# Fitting an antibody Fv to a bacterial MoaD/ThiS family protein

This site poses a problem of mixed chemistry. The target, a bacterial MoaD/ThiS family protein, presents hydrophobic side chains alongside lysines, arginines, glutamates and loop backbone. An antibody has to cover the nonpolar surface while offering partners to whichever polar groups it takes away from water.

Target sequence: MQIEIKLFTQLKQYLPDPALVGSSRLLEIAEPATVKDVFKKLGIPLEMPKVIMINERQGAMDDELAANDRLTIFPSVGGG

Starting Fv: VH: EVQLVESGGGLVQPGGSLRLSCAASGFSISGLKMSWVRQAPGKGLEWVATIDNFRGKIYYLDSVKGRFTISRDSSKNTLYLQMNSLRAEDTAVYYCAPLYPDDFDYWGQGTLVTVSS VL: DIQMTQSPSSLSASVGDRVTITCKASQNISYSFAWYQQKPGKAPKTLIYLAYLLQTGVPSRFSGSGSGTDFTLTISSLQPEDFATYFCLQTYSSPPTFGQGTKVEIK

Predicted structure:
């Protein structure tokens, strides 16, 4: 399935083709997939403080993704 | 360099039509949500329309539905707003902008639309 | 529609002052929130996105906080170039809606 992944700040280093302009990429991933599976595929550390958004709504690591979902991940500020 | 340039504004009578363009350079608009936002003289910002190609969705402000059409031409890297059946309340500076977060965030300088008899 | 209510509508301040502007959403909008700055005759510029992330090139004296319904923009030490109108925006659901604006004027 295809999803949109958006990574901001220091997380941009984990994007496919991180030198390209923009924080958004289309990502192919095998169904079923969770947010955690995306972290593993991209090599993002599982333990970092972060906020996870799925389709503009707050999500969690174990949430399942659907085709055409927009997954946005950004660092928590100061442990938040 | 990332740039957005709006054009196509002007003076038009009520009931008339205009087509606004927003030419993008330094990035591709085809992968982004793109929006039109307007600002009547001395007033705040009002969202008008959004095109989201990834989800296959287009959204309009209720007062412009059926009159305005947002579109894009990927070969020209250009966003459009076709405005039909124009009314005095449509008088504003029209901006194009992504509105949704990305590495770059740039608004064009806007194009003035004046609807007057 | 989600209403965004800014406070105050205007304020007068001196260079060096700490300025706080608030925006309240009529329902929970998570982090789907941004702050914009606009100077007369100019297009808006994004200051803050996702409630607290600074846009590239925005000075660190600007900060955003909040999630859900109550959001705050803070300018820690007001500079001459910061006299402008500030707008908040929600993008949680259609239609995206702006606050009415807060004009920051020199005292």
């Amino acid at each position: 399935m295809q999803i949109e992944i958006k990574l901001f700040t220091q997380l941009k280093q984990y994007l496919p083709d991180p030198a390209l302009v923009g924080s958004s990429r289309l990502l192919e991933i095998a169904e079923p997939a969770t947010v955690k599976d995306v972290f593993k595929k991209l090599g993002i550390p599982l333990e970092m403080p972060k906020v996870i958004m799925i389709n503009e709504r707050q999500g969690a690591m174990d949430d399942e993704l659907a085709a055409n979902d927009r997954l946005t991940i950004f660092p928590s500020v100061g442990g938040g | 360099e990332v740039q957005l340039v709006e054009s196509g504004g002007g003076l038009v009578q009520p009931g008339g039509s205009l087509r606004l363009s927003c030419a993008a350079s330094g990035f591709s608009i085809s992968g982004l949500k793109m929006s039109w936002v307007r600002q009547a003289p001395g007033k705040g910002l009002e969202w008008v329309a959004t095109i989201d190609n990834f989800r296959g969705k287009i959204y309009y402000l209720d007062s412009v539905k059926g009159r305005f059409t947002i579109s894009r031409d990927s070969s020209k890297n250009t966003l459009y707003l076709q405005m039909n059946s124009l009314r005095a309340e449509d008088t504003a500076v029209y901006y194009c902008a992504p509105l949704y977060p990305d590495d770059f965030d740039y608004w064009g300088q806007g194009t003035l639309v004046t609807v007057s008899s | 529609d989600i209403q965004m209510t800014q406070s105050p509508s205007s304020l007068s301040a001196s260079v060096g002052d700490r300025v706080t502007i608030t925006c309240k959403a009529s329902q929970n909008i998570s982090y789907s929130f941004a702050w914009y700055q606009q100077k007369p005759g100019k297009a808006p510029k994004t200051l803050i996105y996702l409630a607290y992330l600074l846009q590239t090139g925005v000075p660190s004296r600007f900060s955003g906080s909040g999630s859900g319904t109550d959001f705050t923009l803070t300018i820690s030490s007001l500079q001459p170039e910061d006299f402008a109108t500030y707008f908040c925006l929600q993008t949680y659901s259609s239609p995206p809606t702006f606050g009415q604006g807060t004009k920051v004027e020199i005292k």

All structures and binding outcomes here are computed predictions, and none is an experimental measurement. HC and LC mark the antibody's heavy and light chains, each numbered sequentially, and residues without a chain label belong to the target. Every step modifies the template, meaning the best design so far, and is compared with it.

## Step 1: HC D102A

HC D102A scores below the template. In CDR-H3, HC Asp102 lies against Gly22 and hydrogen-bonds to Ser23, including its backbone. Alanine only grazes Phe8, and neighboring HC Asp103 loses touch with Gly22. A methyl group cannot accept hydrogen bonds, so the likely cost is a looser hold on this target loop.

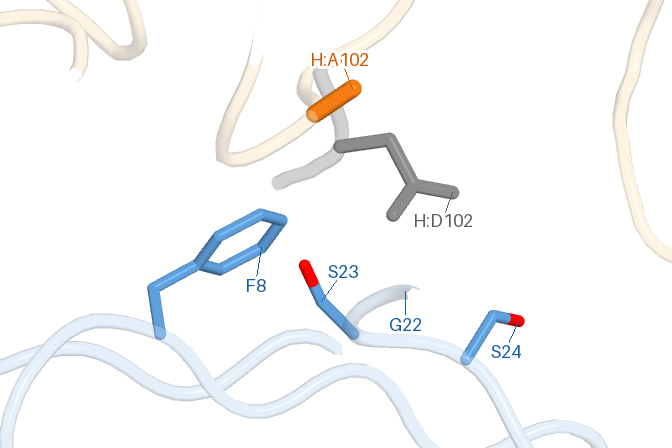
HC D102A near Phe8, Gly22, Ser23 and Ser24, with the old side chain in gray, the new one in orange and target residues in blue. Dashes in these pictures mark polar contacts in a single prediction; a bond that most other predictions lack is treated as absent in the text.

## Step 2: LC Y31S/L50R

With LC Y31S/L50R, predicted binding is much weaker. LC Tyr31 in CDR-L1 covers Val51, Met53 and Phe74, while LC Leu50 in CDR-L2 rests on Phe8 and Phe74. The variant cannot be placed reliably on the target. Removing a ring and adding a charge could each spoil this hydrophobic patch, and the pair does not separate them.

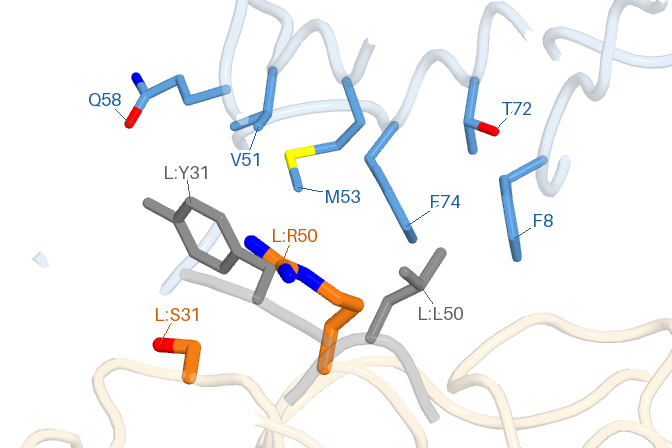
LC Y31S/L50R with Phe8, Val51, Met53 and Phe74 of the target.

## Step 3: HC D103R

HC D103R is predicted to bind far more weakly. HC Asp103, in CDR-H3, forms a salt bridge with Lys12 and touches Gly22. No dependable pose emerges with arginine, plausibly because a longer, positive side chain now faces the lysine.

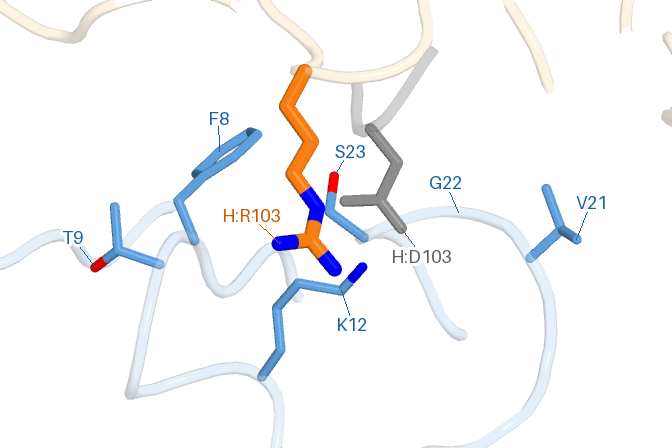
HC D103R laid onto the template's pose, near Phe8, Lys12, Gly22 and Ser23.

## Step 4: LC Y31R

Predicted binding is sharply reduced by LC Y31R, and the pose becomes uncertain. This time the loss of the tyrosine is the only change. Arginine is large, but Val51, Met53 and Phe74 offer nothing to compensate its charge, so size alone seems insufficient here.

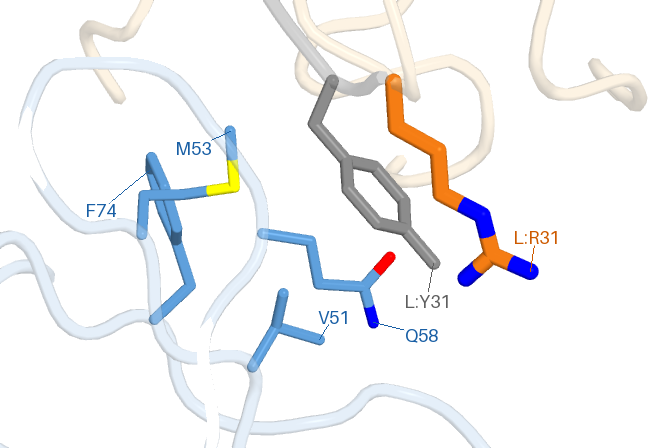
LC Y31R beside Val51, Met53, Gln58 and Phe74.

## Step 5: LC Y92W

LC Y92W is predicted to bind worse than the template. The CDR-L3 tyrosine leans on Arg57. Tryptophan keeps that contact, reaches Glu56 and adds a hydrogen bond from its own backbone to Arg57. These gains do not explain the result, a reminder that more contact need not mean a better fit.

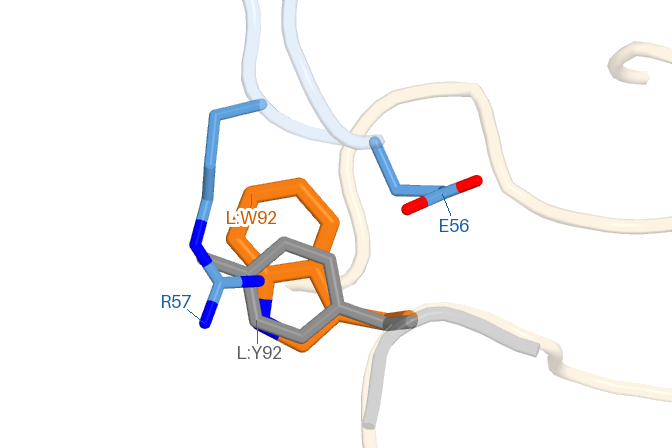
LC Y92W next to Glu56 and Arg57.

## Step 6: HC D52R/D103S

HC D52R/D103S scores far below the template. HC Asp52 in CDR-H2 pairs with Arg70, as HC Asp103 does with Lys12. Both carboxylates disappear, and the variant has no trustworthy pose. Losing two salt bridges while bringing an arginine toward Arg70 is a plausible cause, though each substitution's share is unknown.

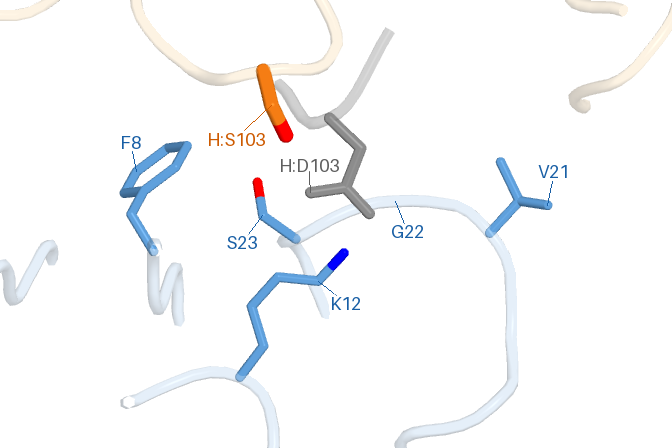
HC D103S laid onto the template's pose, near Lys12, Val21, Gly22 and Ser23.

## Step 7: LC S30H

Predicted binding is improved by LC S30H. The CDR-L1 serine only brushes Met53, Glu56 and Gln58, whereas histidine lies against Arg57 and hydrogen-bonds to the Gln58 backbone. Its longer, polar side chain appears to engage a loop that serine hardly reaches. Although HC Phe54 loses contact with Gln2, this design becomes the template.

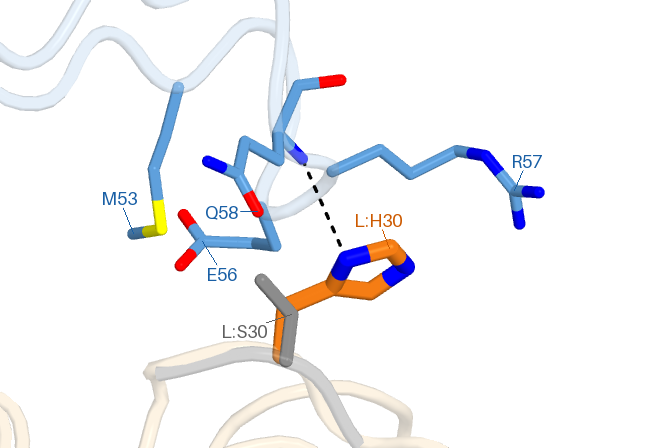
LC S30H with Met53, Glu56, Arg57 and Gln58.

## Step 8: LC A51T/P95S

LC A51T/P95S scores above the template. Neither position, in CDR-L2 and CDR-L3 respectively, makes lasting contact with the target before or after. Elsewhere, HC Asp103 now uses its backbone to hydrogen-bond to Ser23. An indirect effect on loop shape is possible, but the contacts offer no clear explanation. Both substitutions are carried forward.

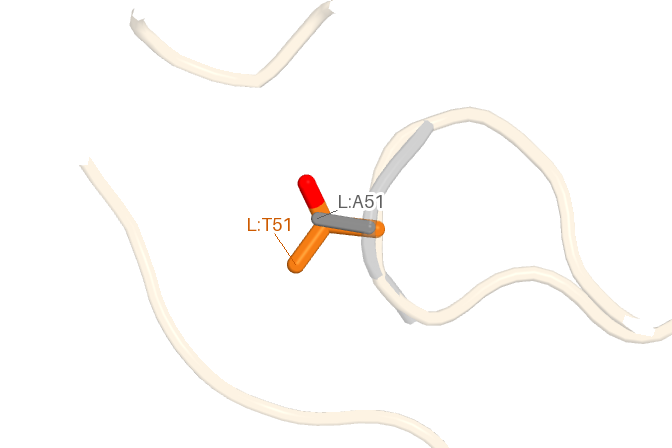
LC A51T, with no target residue close enough to be drawn.

## Step 9: HC G31I/F54L

With HC G31I/F54L, predicted binding is essentially unchanged. HC position 31 in CDR-H1 stays clear of the target. In CDR-H2, HC Leu54 keeps the phenylalanine's contacts with Leu26 and Asn68 and trades Gln2 for Glu4. This suggests that an aromatic ring is optional there, at least in this pairing. The template stays as it is.

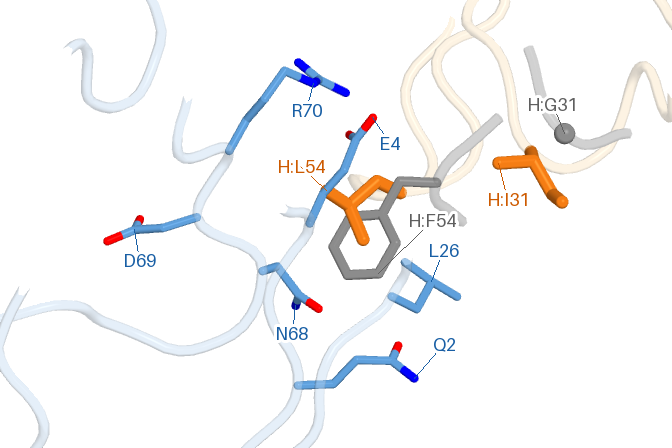
HC G31I/F54L with Gln2, Glu4, Leu26 and Asn68.

## Step 10: HC D52N

HC D52N is predicted to bind more weakly. Asparagine has nearly the shape of aspartate but no charge, and the Arg70 salt bridge gives way to no persistent contact at all. HC Asp102 and HC Asp103 also lose contacts with Gly22 and Ser23, respectively. So close a replacement points to the charge itself as what matters.

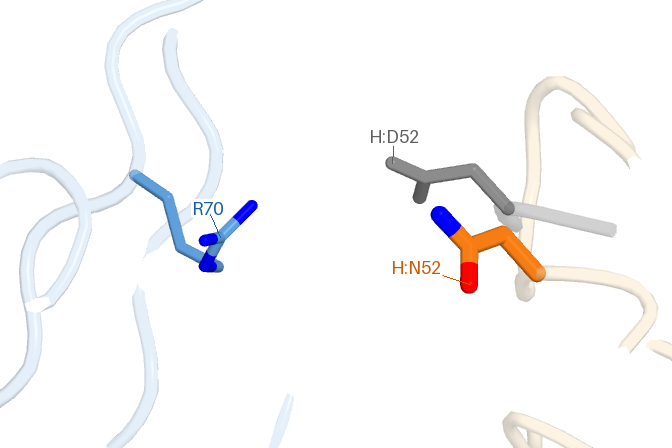
HC D52N opposite Arg70.

## Step 11: LC S32D

LC S32D scores about level with the template and is not kept. The CDR-L1 serine hydrogen-bonds to Glu56, while aspartate merely sits against it, and HC Asp102 loses some contact with Ser23. Placing two acids together might be expected to hurt, so this spot seems fairly tolerant.

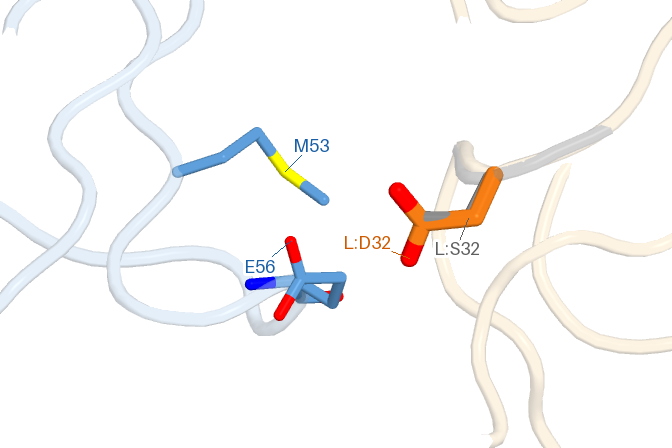
LC S32D near Met53 and Glu56.

## Step 12: HC K33Y with LC H30D

Predicted binding is about the same for HC K33Y with LC H30D. In CDR-H1, tyrosine removes the positive charge of HC Lys33 near Arg70 and only skims that residue. LC Asp30 keeps the hydrogen bond to the Gln58 backbone but rests on Gln58 instead of Arg57. The two could be neutral or could cancel, and neither is retained.

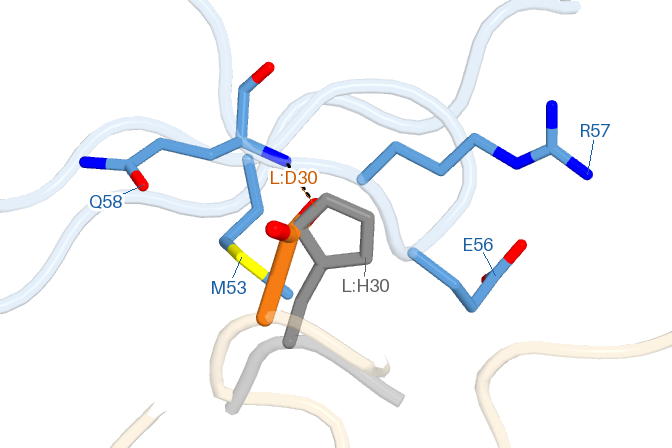
LC H30D with Met53, Glu56, Arg57 and Gln58.

## Step 13: HC G26V with LC Y49W

HC G26V with LC Y49W is predicted to bind worse. LC Tyr49, a framework residue, sits against Phe8, and the bulkier tryptophan fails to hold that contact. LC Leu53 shifts from Thr9 to Phe8, and in CDR-H1 HC Val26 loses the glycine's faint contact with Val21. Disturbed packing around Phe8 is a reasonable suspect, but the valine may contribute.

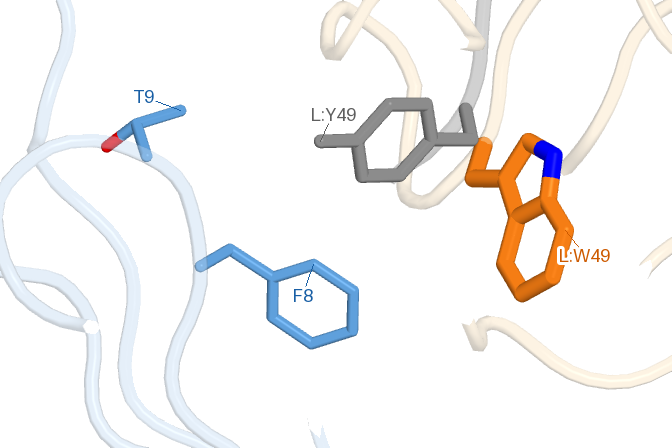
LC Y49W beside Phe8 and Thr9.

## Step 14: HC D103W

Predicted binding is weaker with HC D103W. Tryptophan lies on Val21 and Gly22 but gives up the Lys12 salt bridge and the hydrogen bonds to Gly22 and Ser23. HC Phe104 also loses Val21, so the new ring seems to take over a neighbor's contact at the expense of polar ones. The penalty is smaller than with arginine, consistent with an opposite charge being worse than none.

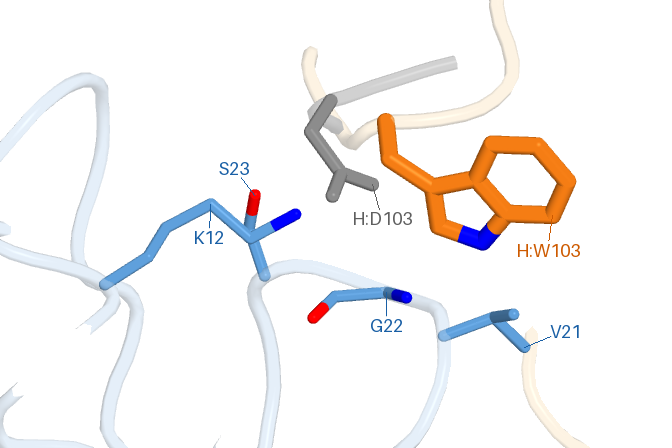
HC D103W with Lys12, Val21, Gly22 and Ser23.

## Step 15: HC K33H

HC K33H is predicted to bind more tightly and becomes the template. Lysine holds a positive charge close to Arg70, while the shorter, mostly neutral histidine makes only light contact with Glu4 and Arg70. Relief of repulsion is the likely benefit. Tyrosine also removes that charge in step 12, but the accompanying substitution obscures its effect.

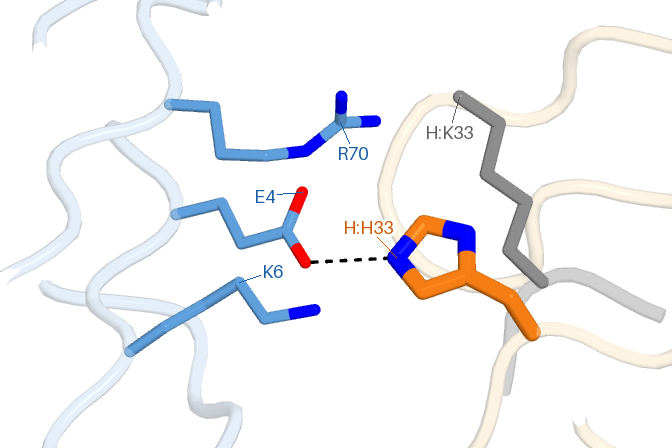
HC K33H near Glu4, Lys6 and Arg70.

## Step 16: LC Y52S/L53M

LC Y52S/L53M scores below the template. In CDR-L2, LC Tyr52 spans Phe74, Ser76 and Val77 and hydrogen-bonds to the Pro75 backbone. Serine retains only a glancing contact with Val77. LC Met53 keeps the leucine's contacts with Thr9 and Phe74 but loses Phe8. More contact is lost with the tyrosine, though neither substitution is tested alone.

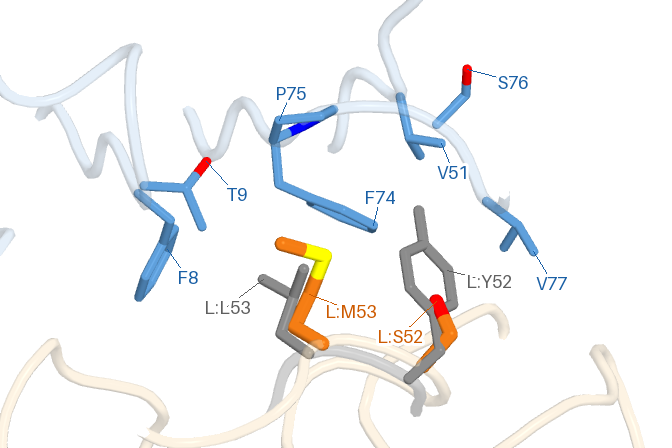
LC Y52S/L53M with Phe8, Thr9, Phe74, Pro75, Ser76 and Val77.

## Step 17: LC Y31I

With LC Y31I, predicted binding is greatly reduced. Isoleucine still touches Met53 and Phe74 but no longer reaches Val51. LC Tyr52 also loses Phe74, Ser76 and its hydrogen bond to Pro75. Hydrophobicity alone appears insufficient: the long, flat tyrosine probably both covers the patch and helps seat CDR-L2.

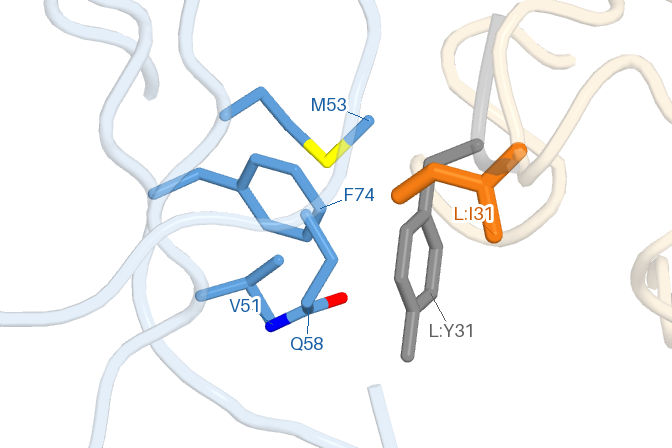
LC Y31I against Val51, Met53 and Phe74.

## Step 18: HC G31L/L99I

HC G31L/L99I is predicted to bind better, and both substitutions are kept. HC Gly31 just grazes Ser24, and leucine extends this light contact to Leu20 and Val21. HC position 99 in CDR-H3 stays off the target, while nearby HC Pro101 gains contact with Phe8. Extra nonpolar coverage or a subtle shift of CDR-H3 could be responsible, and the pair cannot tell us which.

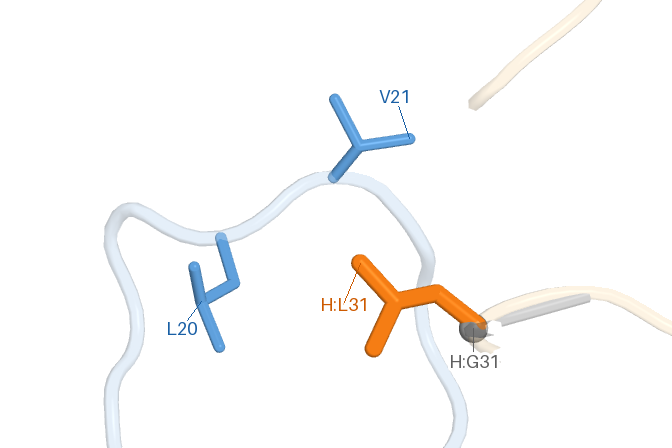
HC G31L near Leu20 and Val21.

## The resulting design

The best design overall carries HC G31L/K33H/L99I and LC S30H/A51T/P95S. It scores far above the starting Fv, and its interface is predicted with confidence.

Final Fv: VH: EVQLVESGGGLVQPGGSLRLSCAASGFSISLLHMSWVRQAPGKGLEWVATIDNFRGKIYYLDSVKGRFTISRDSSKNTLYLQMNSLRAEDTAVYYCAPIYPDDFDYWGQGTLVTVSS VL: DIQMTQSPSSLSASVGDRVTITCKASQNIHYSFAWYQQKPGKAPKTLIYLTYLLQTGVPSRFSGSGSGTDFTLTISSLQPEDFATYFCLQTYSSSPTFGQGTKVEIK

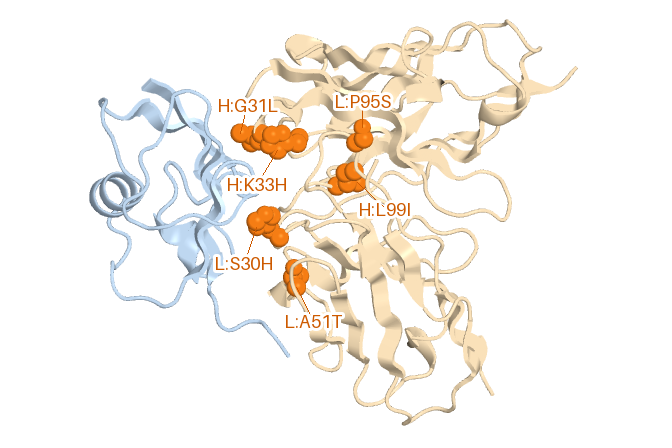
The whole final complex, with the target in pale blue, the Fv in pale orange and side chains that differ from the start as orange spheres.

## What this target wants from a binder

The predictions favor close nonpolar coverage of Phe8, Val51, Met53 and Phe74. Tyrosine at LC 31 is the clearest preference, since both arginine and isoleucine bring large predicted losses. LC Tyr49, Leu50, Tyr52 and Leu53 complete this surface and look worth preserving, although they are only varied in pairs of substitutions.

Among polar contacts, the predictions favor aspartate at HC 52 for Arg70, and at HC 102 and HC 103 along the loop containing Gly22 and Ser23. The final model keeps the backbone hydrogen bond from HC Asp103 to Ser23 but no longer shows its Lys12 salt bridge, so that residue's value may go beyond charge pairing. Histidine is favored at LC 30, beside Arg57 and Gln58, and at HC 33, where it hydrogen-bonds to Glu4 in the final model. LC 32 and HC 54 appear more forgiving.

The predictions argue against adding positive charge near Lys12, Arg70 or the hydrophobic patch, and against shrinking the tyrosines that cover that patch. Bulk for its own sake is also disfavored, as every variant that introduces a tryptophan scores below its template.